Antibody Fv design against an HxlR-family transcriptional regulator

The target is an HxlR-family transcriptional regulator from Bacillota, possibly a single domain of it. Its site is a mostly helical surface with a neighbouring loop and strands, where exposed hydrophobic side chains lie among charged ones.

Target sequence: MDHAEVHECSIEKSLQIIGGKWSFLVLRELFFHGMKRFSELKSSINGISSKSLTETLRHLEEHQVVIREVYATVPPTVEYRLSRKGEAFNGILHELKKWGNEWA

Starting Fv: VH: EVQLVESGAEVKKPGSSVKVSCKASGYTFTDYLMHWVRQAPGQGLEWMGGILLFLDLPYYAQKFQGRVTITADESTSTAYMELSSLRSEDTAVYYCARGPLGRGAVFGVWGQGTTVTVSS VL: QSALTQPASVSGSLGQSVTISCTGTSSDIGRYNYVSWYQQHPGKAPNLMIYETKRASGVSNRFSGSKSGNTASLTISGLQAEDEADYYCSSDSSNGTIVFGGGTKLTVL

Predicted complex (target, then binder):
């Protein structure tokens, strides 16, 4: 049976936000440490390039999962933390971890 | 009421391992971080590592990398810390401490501490 | 493993105020690192007093925290006998480790 409506698009949209390898690794660092600068995220995520991290952070910020804060220091300081929307992924990721432990 | 109850005191010989448990109650176990912090006699506090419980993902202080293993059993709401290759300088009180997700290094609730004595 | 620097001891008389400092590098204590303070009585577990500048639940308004530059400060006003304890600061350092200060013994005279 096909879905009677296209509400499966909501699941697809969710996966497009958090489904990438780099997106998940950024989220887990912020869940543990709270707030990180670009260089700190890059050093904590083994193998990520500056380009990939930039694209990932822009993507997460665009979807309001990560908040980018700019402070007027010299030079300017840029920090990233989870939004309330980003924090809400913990329950979903917990269930995905359970599924992965059982079946993957 | 939120509680963290740790296992009893241990006396160990050098070269052995110790595993300390921390049973949590009064809250949703996987909504928090669990940390392990030790304190040698007359000394300050030293962070050993923690675990992101909803992902079963441990983080270790570099000093302890390779000797410490942090795990958890969600079904019993119990976290564990195992320290191997014990030496006399590992004699300390070992605390578990609960921290909130996404808020950095904040240790809001502590276990009562487990004394581990390493002597020959 | 950046160390946070605290004075080894501080003293004050009943009813007075004391301030305990906690200094680190910019990677240990800056605008962006969460700093917290813990009180520990002998033989007891540490107890959270302050995170950033906010008091933990149930902590007296005699305790306050501030941060300026690379220094965090814990101020205890109206000193009471039960304030005599060890005090530790903590930070989530930018190098991915969590660090504590060496501790400050507060003596109430």

Numbering runs sequentially along each chain and follows no antibody scheme; binder residues are marked VH or VL. All structures and binding effects here are model predictions, so experiments might show something different.

In the starting model, VH Leu33, His35, Trp47 and Tyr59 surround target Phe32. CDR-H2 and CDR-H3 share target Phe31, and CDR-H2 extends over target Leu93 and His94. VL meets the stretch from target His33 to Glu40 and the nearby strands. Each variant is made from the parent, meaning the best design so far, and compared with it.

1. Following the substitutions VH Leu33 to Val and VH His35 to Ser in CDR-H1, the binder is predicted to bind the target more weakly. Both original side chains rest against target Phe32. In the variant the Fv sits differently, with VH Val33 against target Pro75 and VH Ser35 making no lasting contact. Shortening both probably removes support around target Phe32, though their effects cannot be separated. The parent is kept.

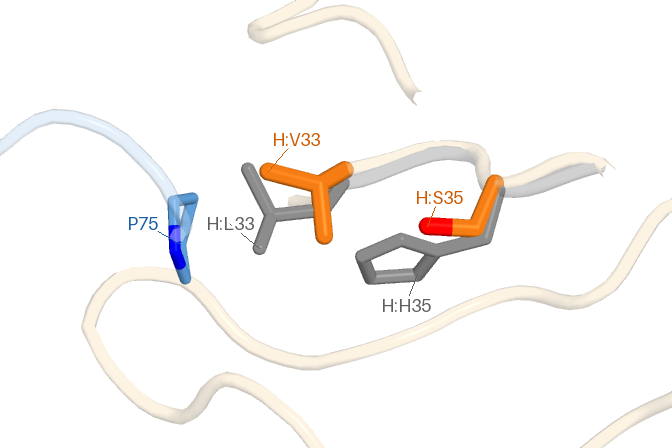
VH Leu33 to Val and VH His35 to Ser near target Pro75, with the old binder laid onto the new pose, old side chains in gray, new ones in orange and target residues in blue. In every panel, a dashed line is a polar contact in that particular model; a bond that most other predictions lack is treated as absent in the text.

2. Carrying VL Tyr32 to Ile in CDR-L1, the binder forms a predicted interaction far weaker than the parent's. The tyrosine lies against target Met35, Arg37 and Glu79, and the variant cannot be placed reliably on the target. A broad ring with a polar tip plausibly suits this partly charged patch better than a short, branched hydrocarbon. The substitution is dropped.

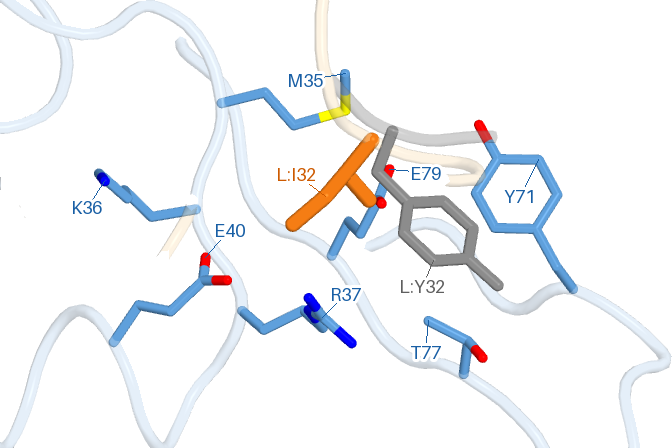
VL Tyr32 to Ile, laid onto the parent's pose, with target residues including Met35, Arg37 and Glu79.

3. It would seem that VL Ser94 to Phe in CDR-L3 leaves predicted affinity far lower. The serine sits against target Glu40, whereas the variant has no dependable binding arrangement. A large nonpolar ring may be hard to fit beside this carboxylate, where a small polar group is easily housed. The parent stays.

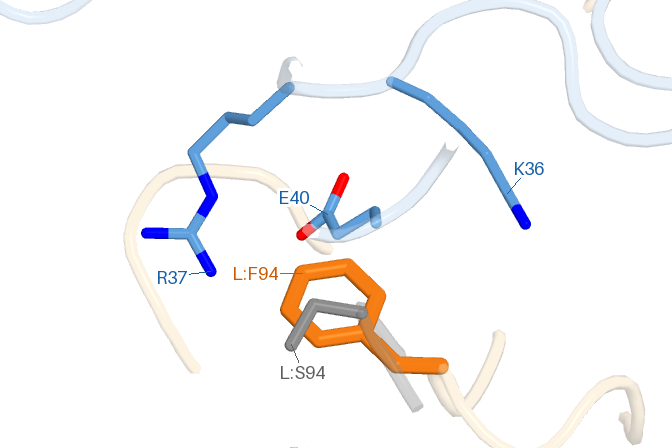
VL Ser94 to Phe with target Lys36, Arg37 and Glu40.

4. If VH Leu101 in CDR-H3 is changed to Ile, the binder is expected to bind better. Leucine touches target Phe31 and Asn90, while isoleucine keeps only Phe31; elsewhere, VL Tyr32 loses its contact with target Arg37. These losses do not explain the gain. One possibility is that branching closer to the backbone steadies the loop while preserving the hydrophobic contact. This variant becomes the parent.

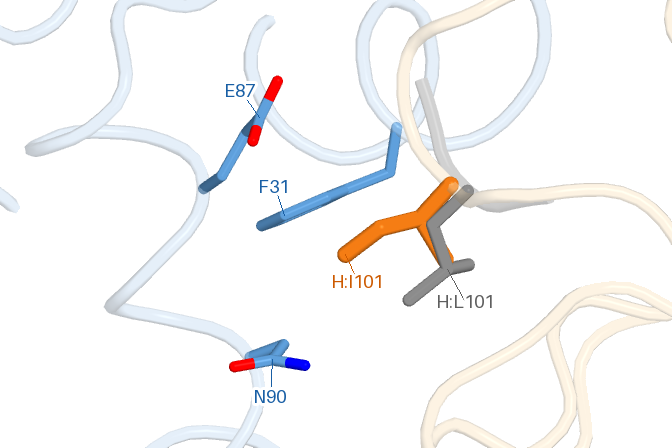
VH Leu101 to Ile with target Phe31, Glu87 and Asn90.

5. Following VH Thr30 to Tyr in CDR-H1 and VH Leu53 to Tyr in CDR-H2, modelled binding is far weaker. In the parent, the threonine leans on target His94 and the leucine only grazes target Lys97. The variant's position on the target is uncertain. The added rings may crowd this helix, but either substitution could be responsible, and neither is kept.

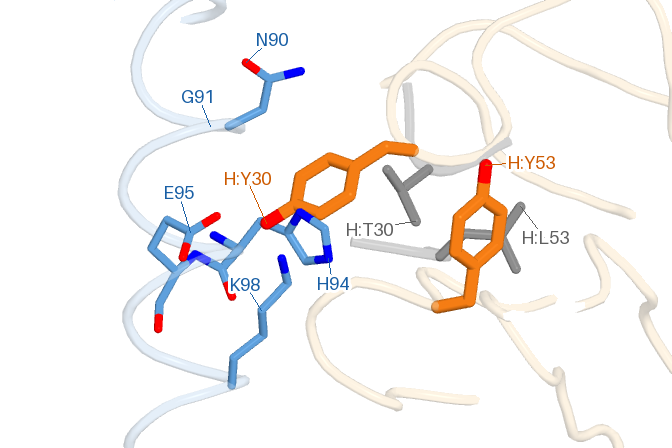
VH Thr30 to Tyr and VH Leu53 to Tyr, laid onto the parent's pose, near target Asn90, His94, Glu95 and Lys98.

6. With VH Gly102 to Phe in CDR-H3 and VL Tyr34 to Ser in CDR-L1, the computed interaction is much weaker than the parent's. The glycine makes a backbone-to-backbone hydrogen bond with target Phe31, and the tyrosine covers target Met35. No trustworthy complex emerges for the variant. New bulk could disturb the hydrogen bond, loss of the tyrosine ring could expose the methionine, or both. The parent is unchanged.

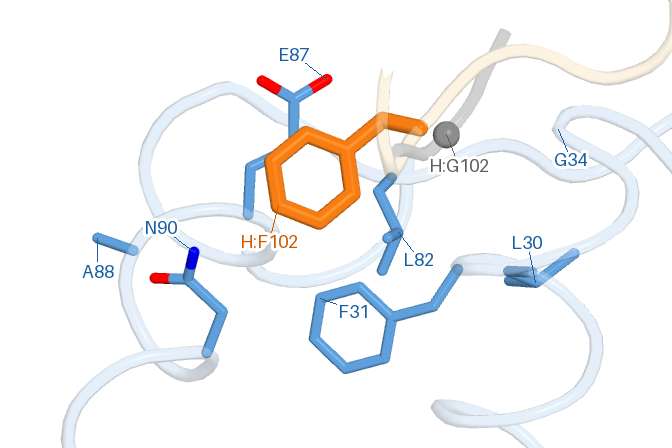
VH Gly102 to Phe, laid onto the parent's pose, with target residues including Phe31, Leu82 and Glu87.

7. VH Leu33 to Tyr in CDR-H1, together with VL Arg31 to Trp in CDR-L1, appears to leave predicted affinity far lower. In the current parent, the leucine contacts target Phe32. The arginine hydrogen-bonds to the backbone of target Met35 and forms a salt bridge with target Glu40, despite the like charge of target Lys36 nearby. The variant has no reliable placement, so crowding at the phenylalanine and loss of the charge pair are only possible causes. Both substitutions are discarded.

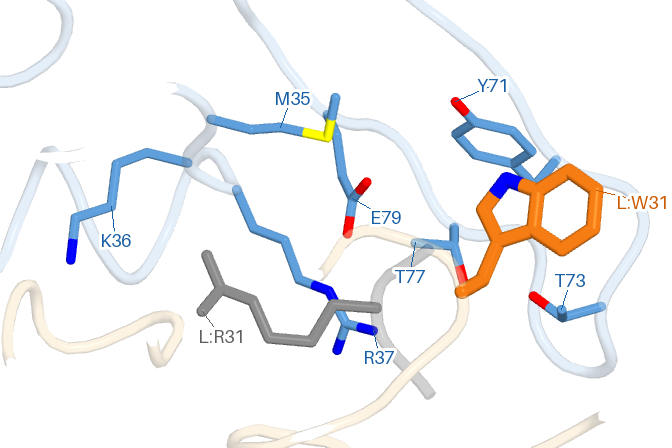
VL Arg31 to Trp, laid onto the parent's pose, near target Met35, Lys36, Arg37 and Tyr71.

8. If VH Gly102 to Arg in CDR-H3 and VL Ser26 to Phe in CDR-L1 are made, the binder is predicted to bind far worse. Both parent residues hydrogen-bond through their backbones, the glycine to target Phe31 and the serine to target Arg37. Large side chains might shift either loop out of position, but the modelled complex is too uncertain to show this. The parent is retained.

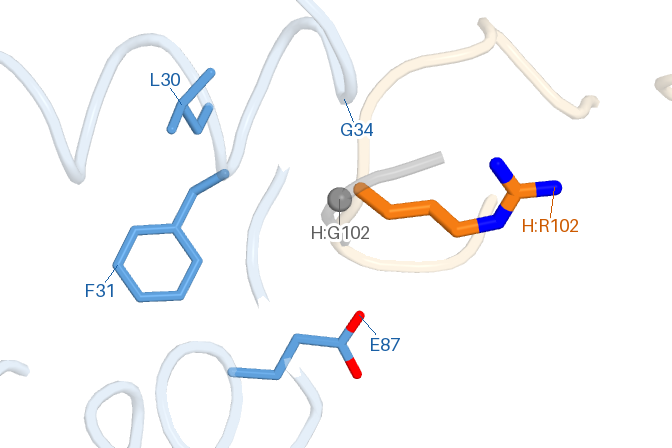
VH Gly102 to Arg, laid onto the parent's pose, with target Leu30, Phe31, Gly34 and Glu87.

9. Following VH Gly102 to Asn alone, the binder is computed to bind much more weakly. The variant does not settle convincingly on the target, so the fate of the backbone hydrogen bond to target Phe31 is unknown. In this parent, the loop or its surroundings seem to accommodate the added side chain poorly. The variant is set aside.

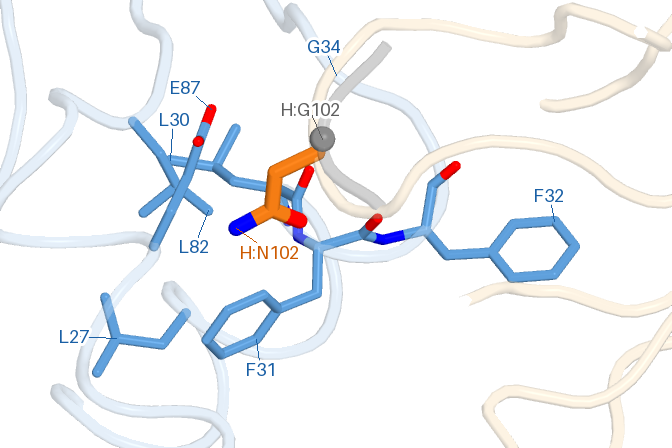
VH Gly102 to Asn, laid onto the parent's pose, with target residues including Leu30, Phe31, Leu82 and Glu87.

10. Carrying VH Phe54 to Gln and VH Leu55 to Lys in CDR-H2, the binder has a far weaker predicted interaction than the parent. The phenylalanine nestles among target Phe31, Asn90, Leu93 and His94, and the leucine meets target Phe24 and Leu93. No clear binding mode is found for the variant. Polar and charged side chains are probably poor partners for this largely hydrophobic surface. Neither is carried forward.

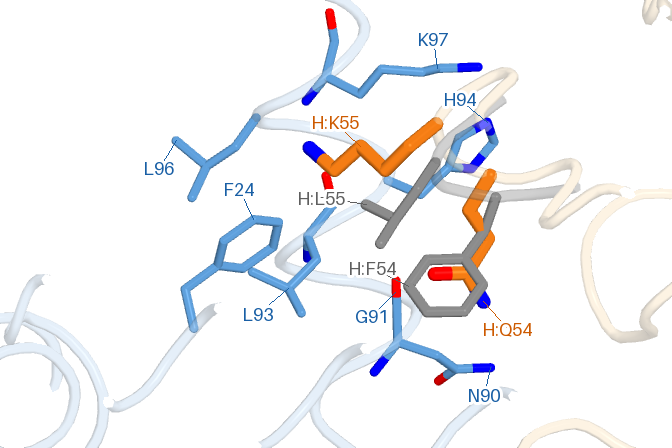
VH Phe54 to Gln and VH Leu55 to Lys, laid onto the parent's pose, near target Phe24, Asn90, Leu93 and His94.

11. It would seem that VH Phe54 to Leu leaves modelled affinity far lower. Leucine still reaches target Asn90, Leu93 and His94, but no longer Phe31. Target Lys97 gains hydrogen bonds with the backbones of VH Leu53 and Leu54 and a salt bridge with VH Asp56, while VH Thr30 gains a hydrogen bond to target His94. However, VH Leu55 leaves target Leu93, VH Tyr59 loses its hydrogen bond to the backbone of target Arg28, and VL Ser94 leaves target Glu40. The new polar contacts apparently cannot replace a ring that spans the two helices. The parent stands.

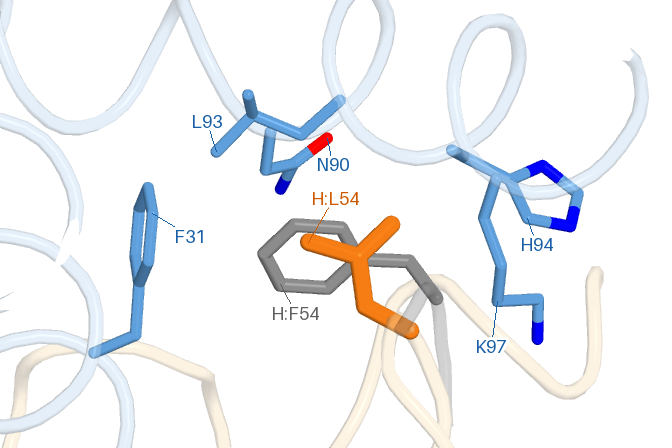
VH Phe54 to Leu with target Phe31, Asn90, Leu93, His94 and Lys97.

12. If VH Leu52 to Ile in CDR-H2 and VL Asp92 to Ser in CDR-L3 are made, the binder is expected to bind better. At VH position 52, the contact moves from target Phe31 to Phe32. The aspartate lies against target His33 and hydrogen-bonds to it, whereas the serine only brushes it, and VH Tyr59 now rests against that histidine. Better packing around target Phe32 and His33 may outweigh the lost hydrogen bond, though neither substitution can be credited alone. The variant becomes the parent.

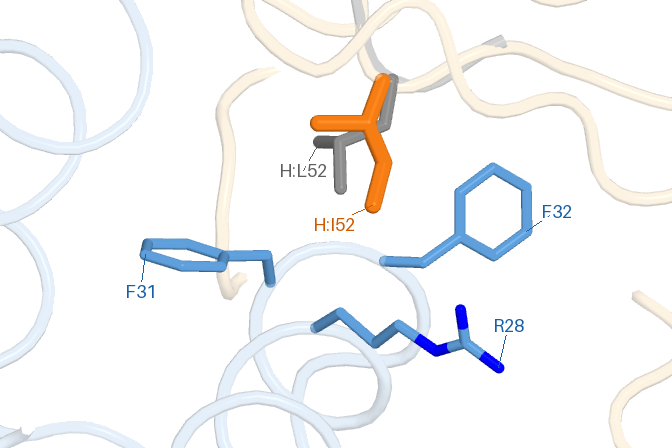
VH Leu52 to Ile with target Arg28, Phe31 and Phe32.

13. Following VH Leu57 to Ile in CDR-H2 and VH Gly102 to Asn in CDR-H3, the binder is predicted to bind more strongly. Isoleucine keeps the leucine's contact with target Arg28, and the hydrogen bond from VH Tyr59 moves from that arginine's backbone to its side chain. Asparagine preserves the backbone bond to target Phe31, settles against target Leu82 and Glu87, and hydrogen-bonds to the backbone of the first and the side chain of the second. Since the same asparagine fares very poorly in variant 9, its fit probably depends on one or more of VH Ile52, VH Ile57 and VL Ser92. Both substitutions pass into the new parent.

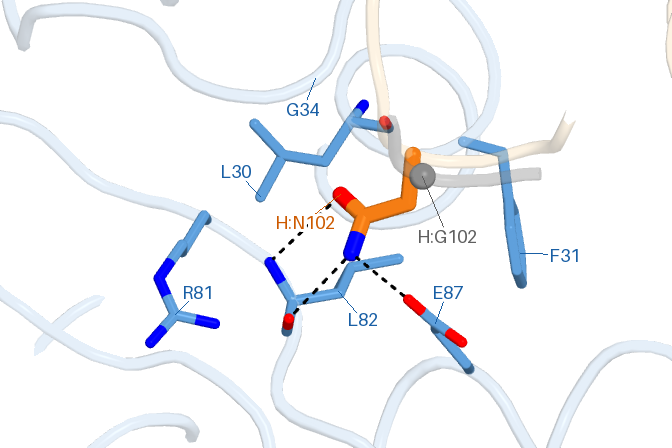
VH Gly102 to Asn with target residues including Phe31, Arg81, Leu82 and Glu87.

14. With VH Leu33 to Ser in CDR-H1, the computed interaction is far weaker than the parent's. The leucine helps enclose target Phe32, and with serine the Fv has no well-defined position. A small polar side chain presumably leaves a gap beside the ring. The substitution is dropped.

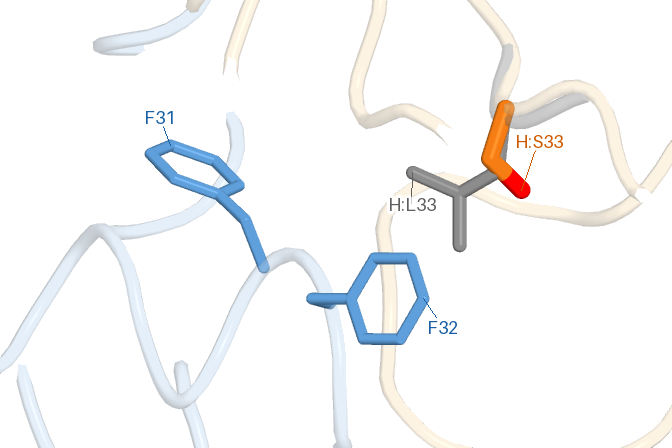
VH Leu33 to Ser, laid onto the parent's pose, with target Phe31 and Phe32.

15. VH Leu55 to Thr in CDR-H2, along with VH Pro100 to Leu in CDR-H3, seems to leave predicted affinity much lower. The parent's VH Leu55 touches target Phe24, Arg28 and Leu93, while the proline has no persistent target contact. The variant's placement is unreliable. Threonine may cover too little of the hydrophobic patch, or removing proline may loosen CDR-H3. The parent is kept.

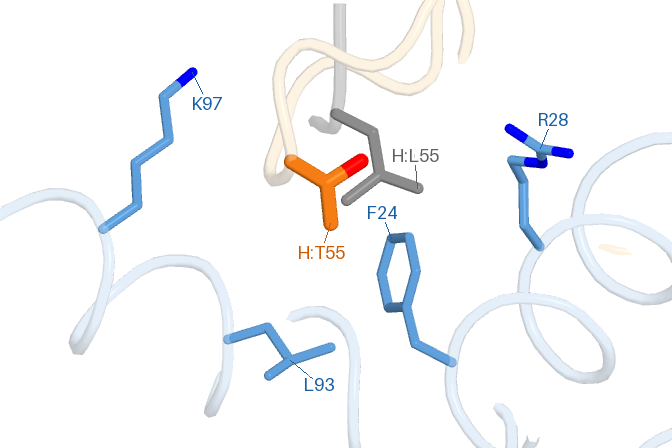
VH Leu55 to Thr with target Phe24, Arg28, Leu93 and Lys97.

The best design overall is variant 13, which has a confidently modelled interface and is predicted to bind far better than the starting Fv. It carries VH Leu52 to Ile, VH Leu57 to Ile, VH Leu101 to Ile, VH Gly102 to Asn and VL Asp92 to Ser.

Final Fv: VH: EVQLVESGAEVKKPGSSVKVSCKASGYTFTDYLMHWVRQAPGQGLEWMGGIILFLDIPYYAQKFQGRVTITADESTSTAYMELSSLRSEDTAVYYCARGPINRGAVFGVWGQGTTVTVSS VL: QSALTQPASVSGSLGQSVTISCTGTSSDIGRYNYVSWYQQHPGKAPNLMIYETKRASGVSNRFSGSKSGNTASLTISGLQAEDEADYYCSSSSSNGTIVFGGGTKLTVL

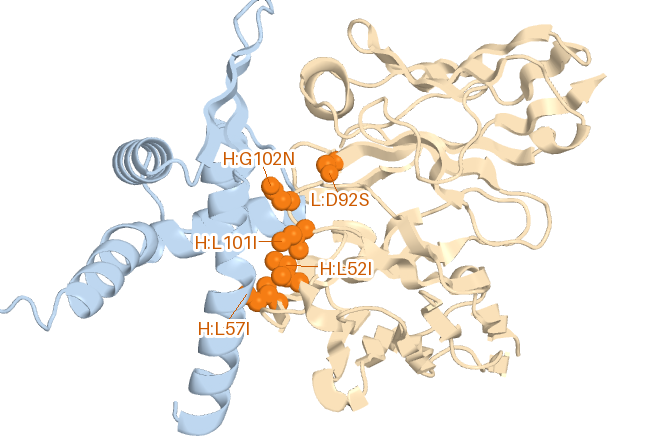
The whole final complex, with the target in pale blue, the binder in pale orange and side chains that differ from the start as orange spheres.

For this target, the predictions favor a closely fitted hydrophobic centre. Target Phe32 is held by VH Leu33, His35, Trp47, Ile52 and Tyr59, with a medium-sized aliphatic side chain preferred at VH position 33. An aromatic ring at VH position 54 links target Phe31 to Asn90, Leu93 and His94, flanked by the aliphatic VH Leu55 and Ile101. VH Asn102 adds hydrogen bonds to target Leu82 and Glu87, but is favored only in the design that also has VH Ile52, VH Ile57 and VL Ser92.

At the more polar edge, the predictions favor tyrosine at VL position 32, against target Met35 and Glu79, and a small polar residue at VL position 94, beside target Glu40. Single substitutions argue against serine at VH position 33, an aliphatic replacement for VH Phe54 or VL Tyr32, and a bulky ring at VL position 94. Paired substitutions suggest, less firmly, avoiding polar residues at VH position 55 and large ones at VH position 102.